# Nanobody design against an HTH cro/C1-type domain-containing protein

Target sequence, possibly one domain of the protein: MYHRIRDLREDKDLNQEQLAKLLNISQTTYSRYESGKLDIPTQSLIKLADFYSTSVDYLLNLTDHQKPYPRN

Starting nanobody (VHH): QVQLQESGGGLVQAGGSLRLSCAASGSLSPGSPLGWYRQAPGKQREFVAISYESVSIIAGSVKGRFTISRDNAKNTVYLQMNSLEPEDTAVYYCNVQVSYGQYWGQGTQVTVSA

Predicted starting complex, target first:
């Protein structure tokens, strides 16, 4: 389970249905992404990282550095 | 650095309408998450609406009464508030998410009288 995705959503006072709308998926699918019951597609990870102004590495707990990396 | 300036607040009777504007200046990518939060006296700040790229997200408590729109050429977001209720009385803050965190406007007071 990737707690940072849930934490970032809650910090913005958003619910799962609203994030599902952002990703153009069902709320059930988003819930499964957030709980780790379904792997998150790469495009959804990129969109979440862009929305929260952070990196995919941060979302996946691979770094504690929240600032996004420069992109080409 | 991003600067946010809200306008359009004021006093209105219940059932009335107001339109809030938030102009963003400085270095801001088109489509950055730009939106509105509000804080009533004695309550925590709550989400109202956000515009991100082509998607608009509206809080359930105001869905059907409030709409958000965006003019990317002016870096401006608008909150159209219809059918206002006294419970909508709050300071409304513009917000944007960027790499180093969030920027907030100074807030604009909306007061809805019975």
């Amino acid at each position: 389970m990737y707690h940072r995705i849930r934490d970032l959503r809650e910090d913005k006072d958003l619910n799962q249905e609203q994030l599902a709308k952002l990703l153009n998926i069902s709320q059930t699918t988003y819930s499964r992404y957030e709980s780790g019951k379904l792997d998150i597609p790469t495009q959804s990870l990129i969109k979440l990282a862009d929305f929260y102004s952070t990196s995919v590495d941060y979302l996946l707990n691979l770094t504690d550095h929240q600032k996004p990396y420069p992109r080409n | 650095q991003v600067q946010l300036q809200e306008s359009g607040g004021g006093l209105v009777q219940a059932g009335g309408s107001l339109r809030l504007s938030c102009a963003a200046s400085g270095s801001l990518s088109p489509g950055s998450p730009l939106g509105w939060y509000r804080q009533a006296p004695g309550k925590q700040r709550e989400f109202v609406a956000i515009s991100y790229e082509s998607v608009s997200i509206i809080a359930g408590s105001v869905k059907g009464r409030f709409t958000i729109s965006r003019d990317n050429a002016k870096n401006t977001v608008y909150l159209q508030m219809n059918s206002l209720e006294p419970e909508d009385t709050a300071v409304y803050y513009c917000n944007v998410q960027v790499s180093y965190g969030q920027y907030w406007g100074q807030g604009t007071q909306v007061t809805v009288s019975a």

## The site

The site combined helical target residues, including Lys12, Gln18, Lys21, Leu22, Lys47 and Phe51, with loop residues such as Asp13, Leu14 and Pro68. In the starting nanobody, framework Tyr37 and Phe47 met the target's 12–14 stretch, CDR1 touched Phe51, CDR2 ran from Gln18 across to Lys47, and CDR3 reached Lys12 and Pro68.

All structures and outcomes here came from computation, and none was measured. Numbering is sequential along each chain rather than by an antibody scheme. Replacements always refer to the nanobody, and each design was built on and compared with the incumbent, the best design up to that point.

## CDR2 and its neighbors

The P33F/Y52H/E53W variant was judged likely to bind the target far less avidly than the incumbent, the starting nanobody. In the incumbent, binder Pro33 lay against target Phe51, binder Tyr52 covered the target's Leu22, Lys47 and Phe51, and binder Glu53 formed a salt bridge with that lysine. The variant could not be placed reliably, and no single replacement could be blamed.

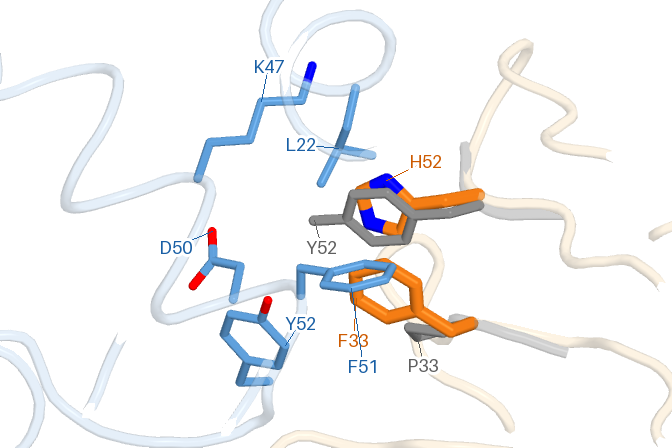
Y52H and P33F laid onto the earlier pose, with old side chains gray, new ones orange and target residues, including Leu22, Lys47 and Phe51, blue. Throughout, dashed lines are the polar contacts of just the one model drawn; the discussion ignores those that don't recur across predictions.

The V55T/S56D/Q102D variant's affinity was estimated to be higher than the incumbent's. Thr55 only grazed target Lys21, where valine had packed, while Asp56 kept serine's backbone hydrogen bond to it. Asp102 had no steady contact, and glutamine had only brushed target Lys12. Elsewhere, binder Tyr52 gained a hydrogen bond to target Asp50 and binder Ile57 reached target Leu22, although binder Glu53 now lay near the like-charged Asp50 and binder Gln97 left target Tyr52. Added negative charge may have suited this lysine-rich surface. The design became the incumbent.

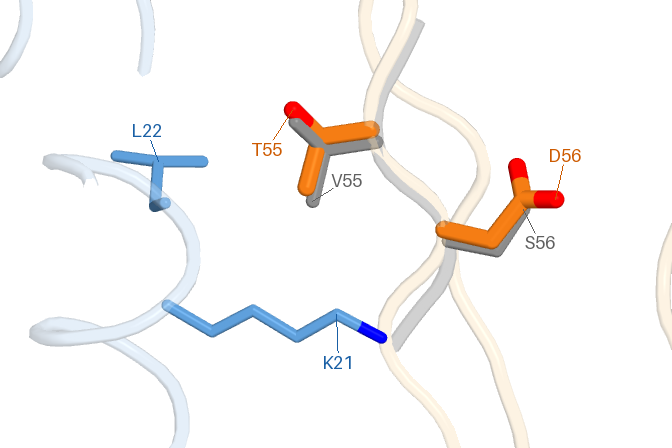
V55T and S56D beside target Lys21 and Leu22.

Under Q97M, predicted binding was essentially unaffected. Methionine traded glutamine's hydrogen bond to target Lys12 for packing against Lys12 and Phe51, and kept the backbone bond to target Ser53. Binder Asp102 also gained a salt bridge with Lys12. Gains and losses apparently balanced, and Gln97 stayed.

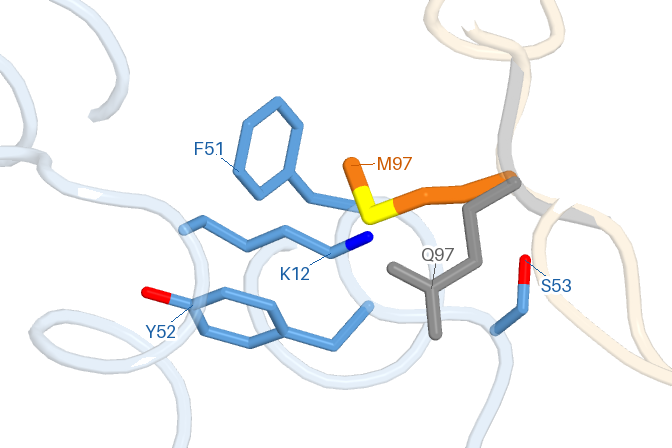
Q97M with target Lys12, Phe51, Tyr52 and Ser53.

What Y52I/D56S/I58N did was sharply reduce predicted binding, leaving no dependable model of the complex. Ser56 had already been accommodated in the starting nanobody, and Ile58 only skimmed target Gln18. Suspicion therefore fell on the loss of the binder's Tyr52 ring, whose broad contact a branched aliphatic side chain might not reproduce.

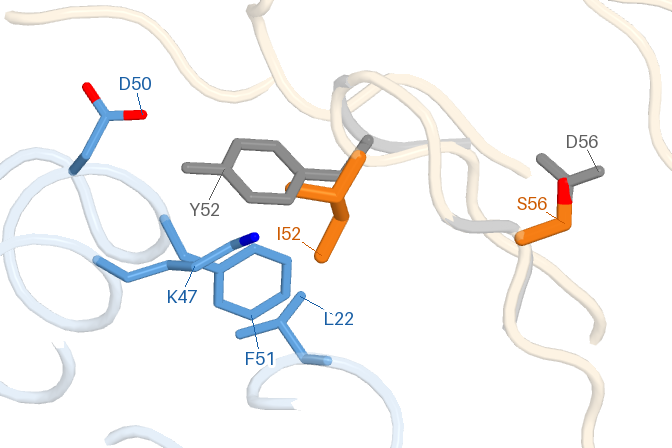
Y52I and D56S laid onto the earlier pose, with target Leu22, Lys47, Asp50 and Phe51.

The I50S/I57D/Q97R/S99I variant was expected to bind far less avidly than the incumbent, and its placement was uncertain. It put polar groups where binder Ile50 had met target Phe51 and Ile57 had met target Gln18 and Leu22. It also introduced a positive charge at a position that had bonded to target Lys12, and enlarged the residue beside target Pro68. Any of these could have contributed.

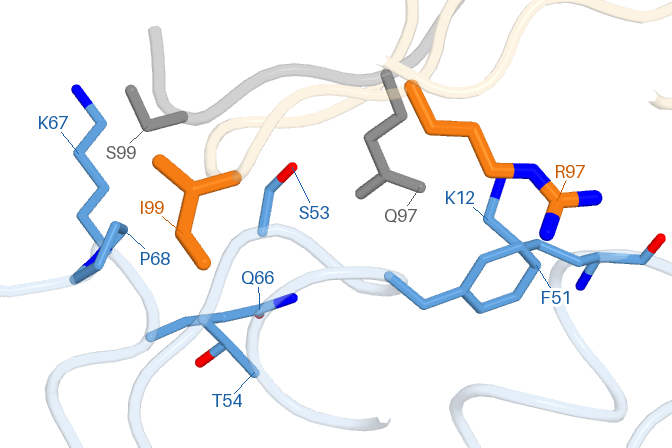
S99I and Q97R laid onto the earlier pose, with target Lys12, Phe51, Ser53 and Pro68.

The affinity of P33A/T55Y/D56R/I58V was estimated to be far below the incumbent's. Alanine replaced the proline ring against target Phe51, bulky tyrosine and cationic arginine arrived near target Lys21, and a marginal contact with target Gln18 was shortened. Repulsion between Arg56 and Lys21 was plausible, but no trustworthy pose emerged to show it.

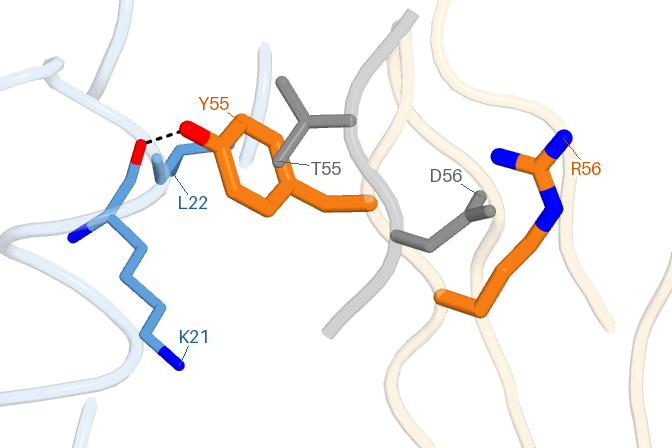
T55Y and D56R near target Lys21 and Leu22.

## Around the target's Lys12 and Phe51

Under N95S, computed binding was weaker. Asn95 had made only a glancing contact with target Lys12, and serine made no lasting one, while binder Thr55 and Gln97 gained some packing. The contacts did not explain the decline, though asparagine may have helped support the base of CDR3.

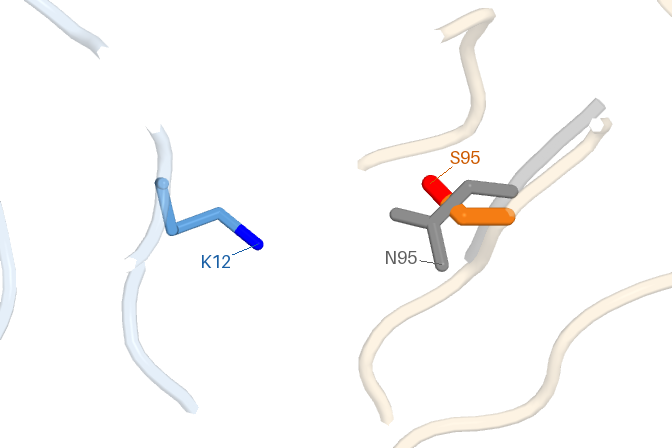
N95S near target Lys12.

The effect of I50T was a steep drop in predicted binding, with no credible placement on the target. Ile50 had rested against target Phe51. Threonine keeps the branching but is shorter and carries a hydroxyl, so this lone replacement suggested that the position needed a well-fitted nonpolar surface.

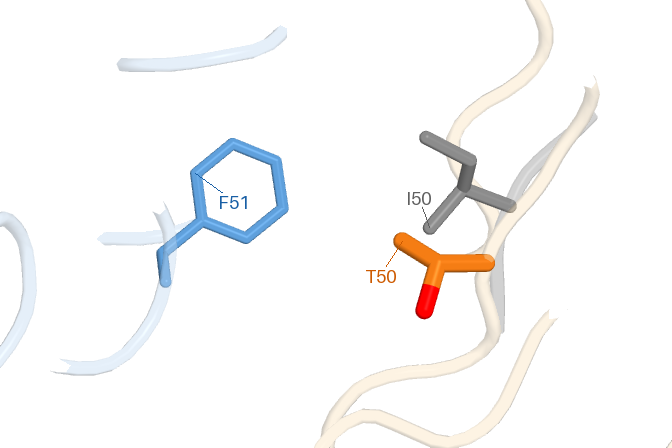
I50T beside target Phe51.

The Y52K variant was predicted to bind far less avidly than the incumbent, and it too lacked a reliable pose. Binder Tyr52 had spanned the target's Leu22, Lys47 and Phe51 and bonded to its Asp50. Lysine might in principle pair with that aspartate, but it offers no flat ring and would bring a positive charge close to Lys47, both plausible costs.

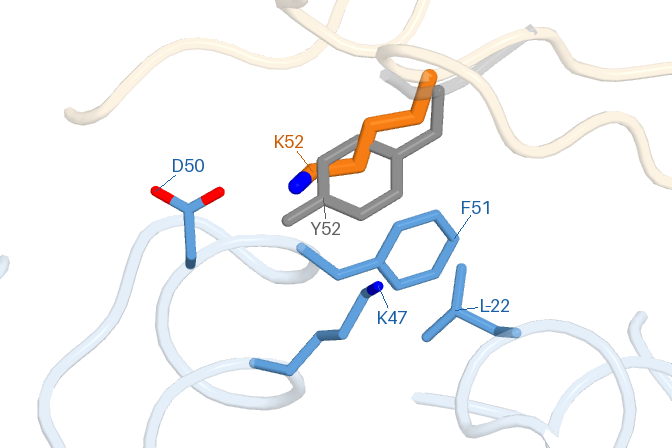
Y52K laid onto the earlier pose, with target Leu22, Lys47, Asp50 and Phe51.

Affinity for I50Y/T55Q/Q97S was estimated to be much lower than the incumbent's. Tyr50 still touched target Phe51 and added a hydrogen bond to target Lys12, while Gln55 remained marginal at target Lys21. Ser97 kept the bond to Lys12 but lost the backbone bond to target Ser53, and binder Asp102 gained a salt bridge with Lys12. These contacts hardly accounted for so large a fall, although tyrosine may have been too bulky for isoleucine's place.

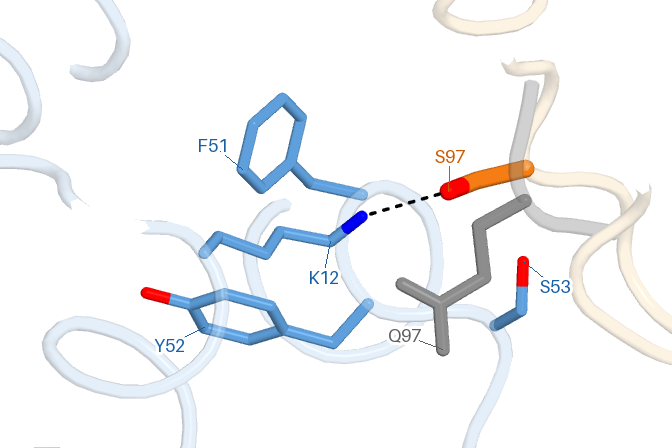
Q97S with target Lys12, Phe51, Tyr52 and Ser53.

Under T55V/Q97D/V98L/S99T, modelled binding was worse. Val55 recovered its packing against target Lys21, Leu98 stayed at the fringe, and Thr99 met target Pro68 as serine had. Asp97 kept the backbone bond to target Ser53 but lost the bond to target Lys12. Methionine had given up that bond without penalty, but had supplied packing that aspartate did not, which may have been part of the difference.

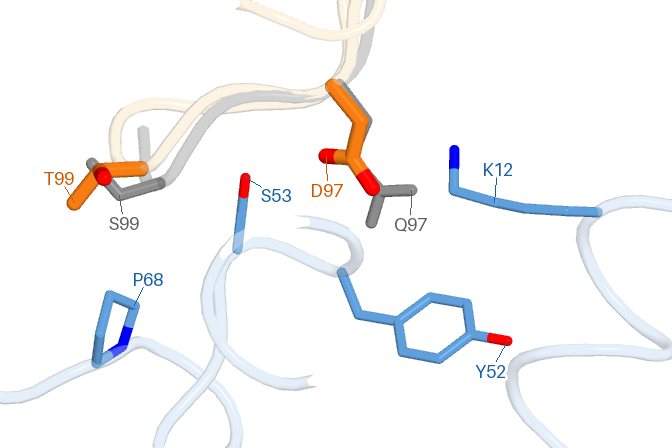
Q97D and S99T with target Lys12, Tyr52, Ser53 and Pro68.

What I50P/Y52K/V98Y/S99D did was greatly weaken predicted binding, and the complex could not be modelled with confidence. Both CDR2 residues that had met target Phe51 were replaced, along with CDR3 residues near target Ser53 and Pro68. Y52K alone had produced a similar result, so little could be learned about the other replacements.

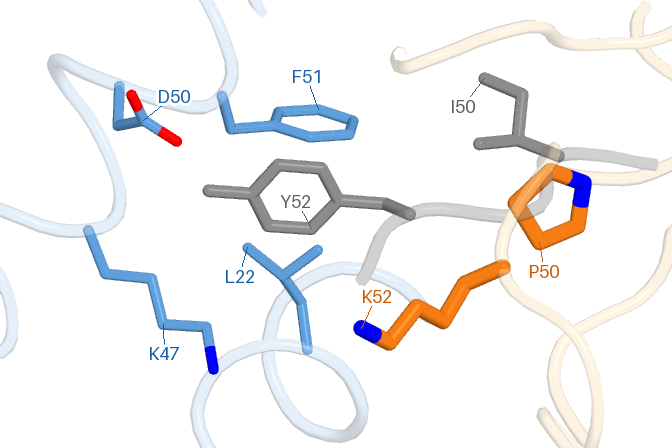
Y52K and I50P laid onto the earlier pose, with target Leu22, Lys47, Asp50 and Phe51.

The P33I variant was likely, by computation, to bind far less avidly than the incumbent. Pro33 had sat against target Phe51, and the isoleucine version found no convincing placement. Hydrophobicity alone was evidently insufficient here. Branching next to the backbone may have crowded the contact or altered the shape of CDR1.

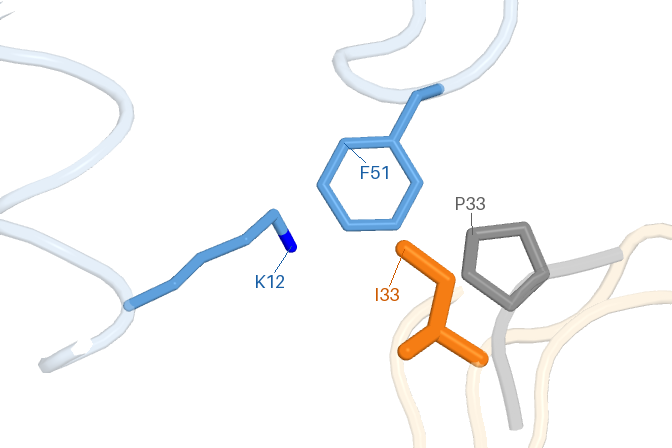
P33I near target Lys12 and Phe51.

## The Gln18 and Ser53 sides of the target

The I57L variant's affinity was estimated to exceed the incumbent's. Isoleucine had contacted the target's Gln18 and Leu22, whereas leucine contacted Gln18 and Lys21. With size and hydrophobicity unchanged, the gain probably came from shape: moving the branch outward may have let the side chain settle along the aliphatic stretches of those two residues. This design became the incumbent.

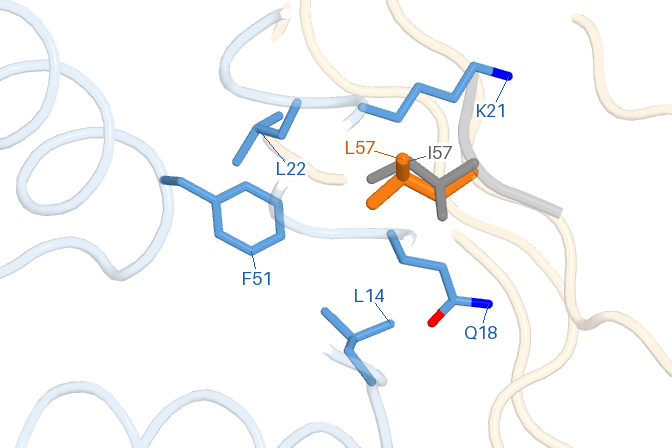
I57L among target Leu14, Gln18, Lys21, Leu22 and Phe51.

Under S99Y, predicted binding was about the same. Tyrosine lay against target Pro68 just as serine had, and the much larger side chain found no new partner. This suggested a roomy edge of the interface, and Ser99 was retained.

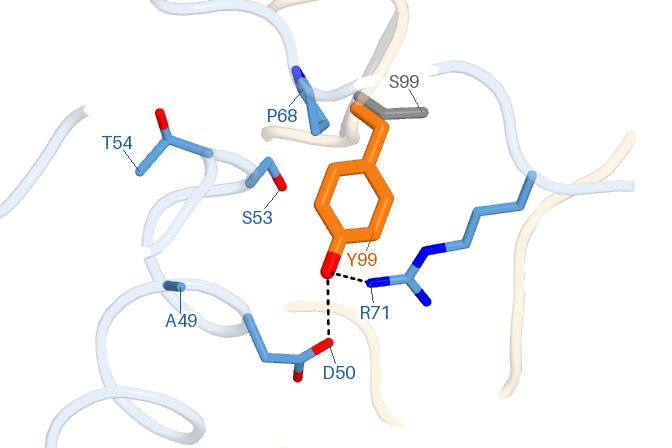
S99Y with target Asp50, Ser53, Pro68 and Arg71.

The effect of P33R/Y52F/E53Q/Y100G was to boost predicted binding. Arg33 kept proline's contact with target Phe51, added hydrogen bonds to that residue's backbone and to target Ser53, and lay along target Lys12 despite their like charges. Phe52 preserved the ring's contacts, with packing against target Asp50 in place of the hydrogen bond. Gln53 gave up the salt bridge to target Lys47 but also removed the like charge near Asp50. Gly100 made a backbone bond to Ser53, where tyrosine had held no stable contact.

Other binder residues adjusted: Ile50 reached target Leu14, Ile58 lost its backbone bond to target Gln18, and Gln97 exchanged its earlier bonds for new ones to target Ser53 and the Asp50 backbone. The polar network around Ser53 was a plausible source of the gain, but no replacement was isolated. All four were carried into the new incumbent.

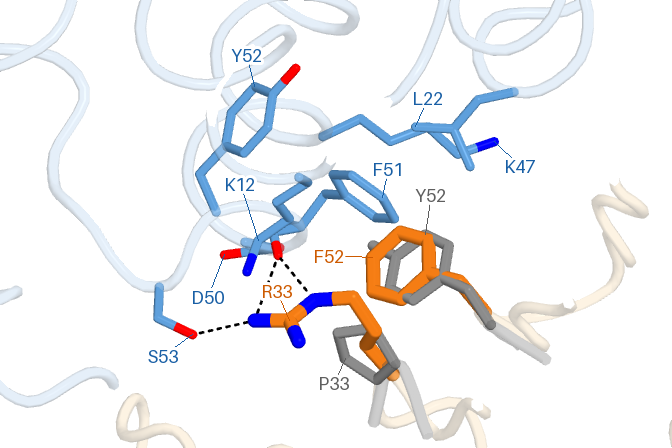
Y52F and P33R with target Lys12, Leu22, Lys47, Asp50, Phe51 and Ser53.

The L28V/L34M/S99L variant was expected to bind about as well as the incumbent. None of these positions, now including 99, held a persistent target contact before or after replacement, which fitted the neutral result. The changes were not kept.

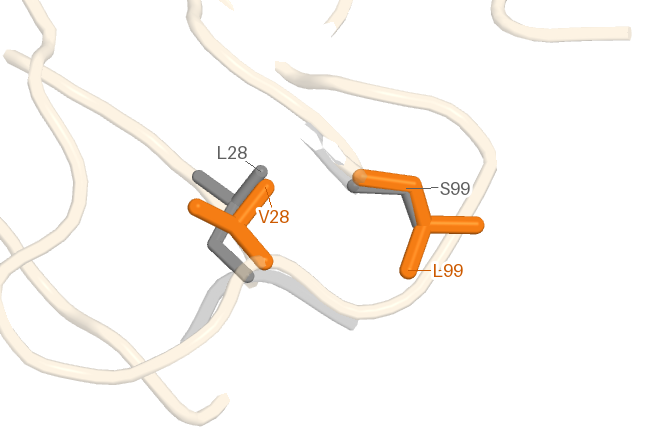
L28V and S99L, with no target residue close enough to be drawn.

The affinity of I50Y/D56R/D102G was estimated to be far lower than the incumbent's, and its pose was unresolved. Binder Ile50 had fitted against the target's Leu14 and Phe51, Asp56 had bonded through the backbone to target Lys21, and Asp102 had formed a salt bridge with target Lys12. Crowding at position 50 and the loss of two acids near lysines were both reasonable explanations, but they could not be separated.

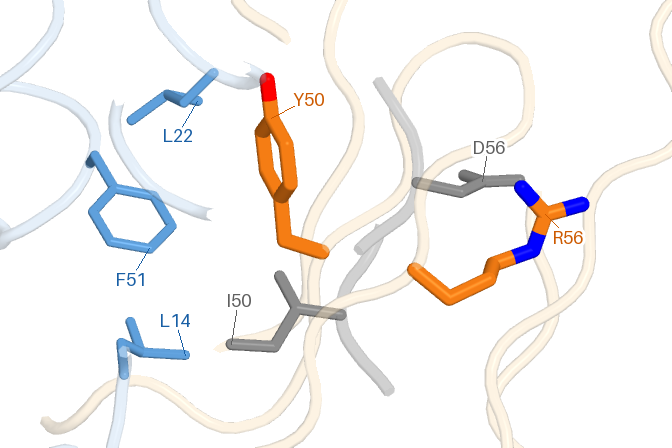
I50Y and D56R with target Leu14, Leu22 and Phe51.

## What the site favors

The best design overall carried P33R/Y52F/E53Q/V55T/S56D/I57L/Y100G/Q102D. It was predicted to bind far better than the starting nanobody, with moderate confidence in its modelled interface.

Final sequence: QVQLQESGGGLVQAGGSLRLSCAASGSLSPGSRLGWYRQAPGKQREFVAISFQSTDLIAGSVKGRFTISRDNAKNTVYLQMNSLEPEDTAVYYCNVQVSGGDYWGQGTQVTVSA

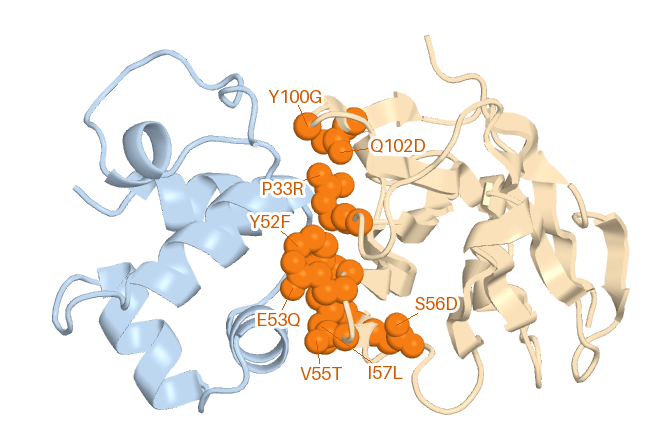
The final complex, with the target pale blue, the binder pale orange and side chains that differ from the start shown as orange spheres.

The predictions favored a close nonpolar fit around target Phe51, supplied by isoleucine at binder position 50 and a tyrosine or phenylalanine ring at 52. Leucine was preferred to isoleucine at 57, against target Gln18 and Lys21. Framework Tyr37 and Phe47, never varied, continued to hold the target's 12–14 stretch.

Around that core, the best model used binder Arg33, Gln97 and Gly100 to hydrogen-bond with target Ser53, and placed binder Asp56 and Asp102 near target Lys21 and Lys12. Support for Arg33, Gly100 and the two aspartates came only from combined replacements. Binder position 99 tolerated varied side chains, and the salt bridge from position 53 appeared dispensable.

The predictions argued most directly against threonine at binder position 50, lysine at 52, isoleucine at 33 and, less strongly, serine at 95. Every design that replaced Ile50, lost the six-membered ring at 52 or put arginine at 56 was computed to bind far worse, although most of those carried other changes too.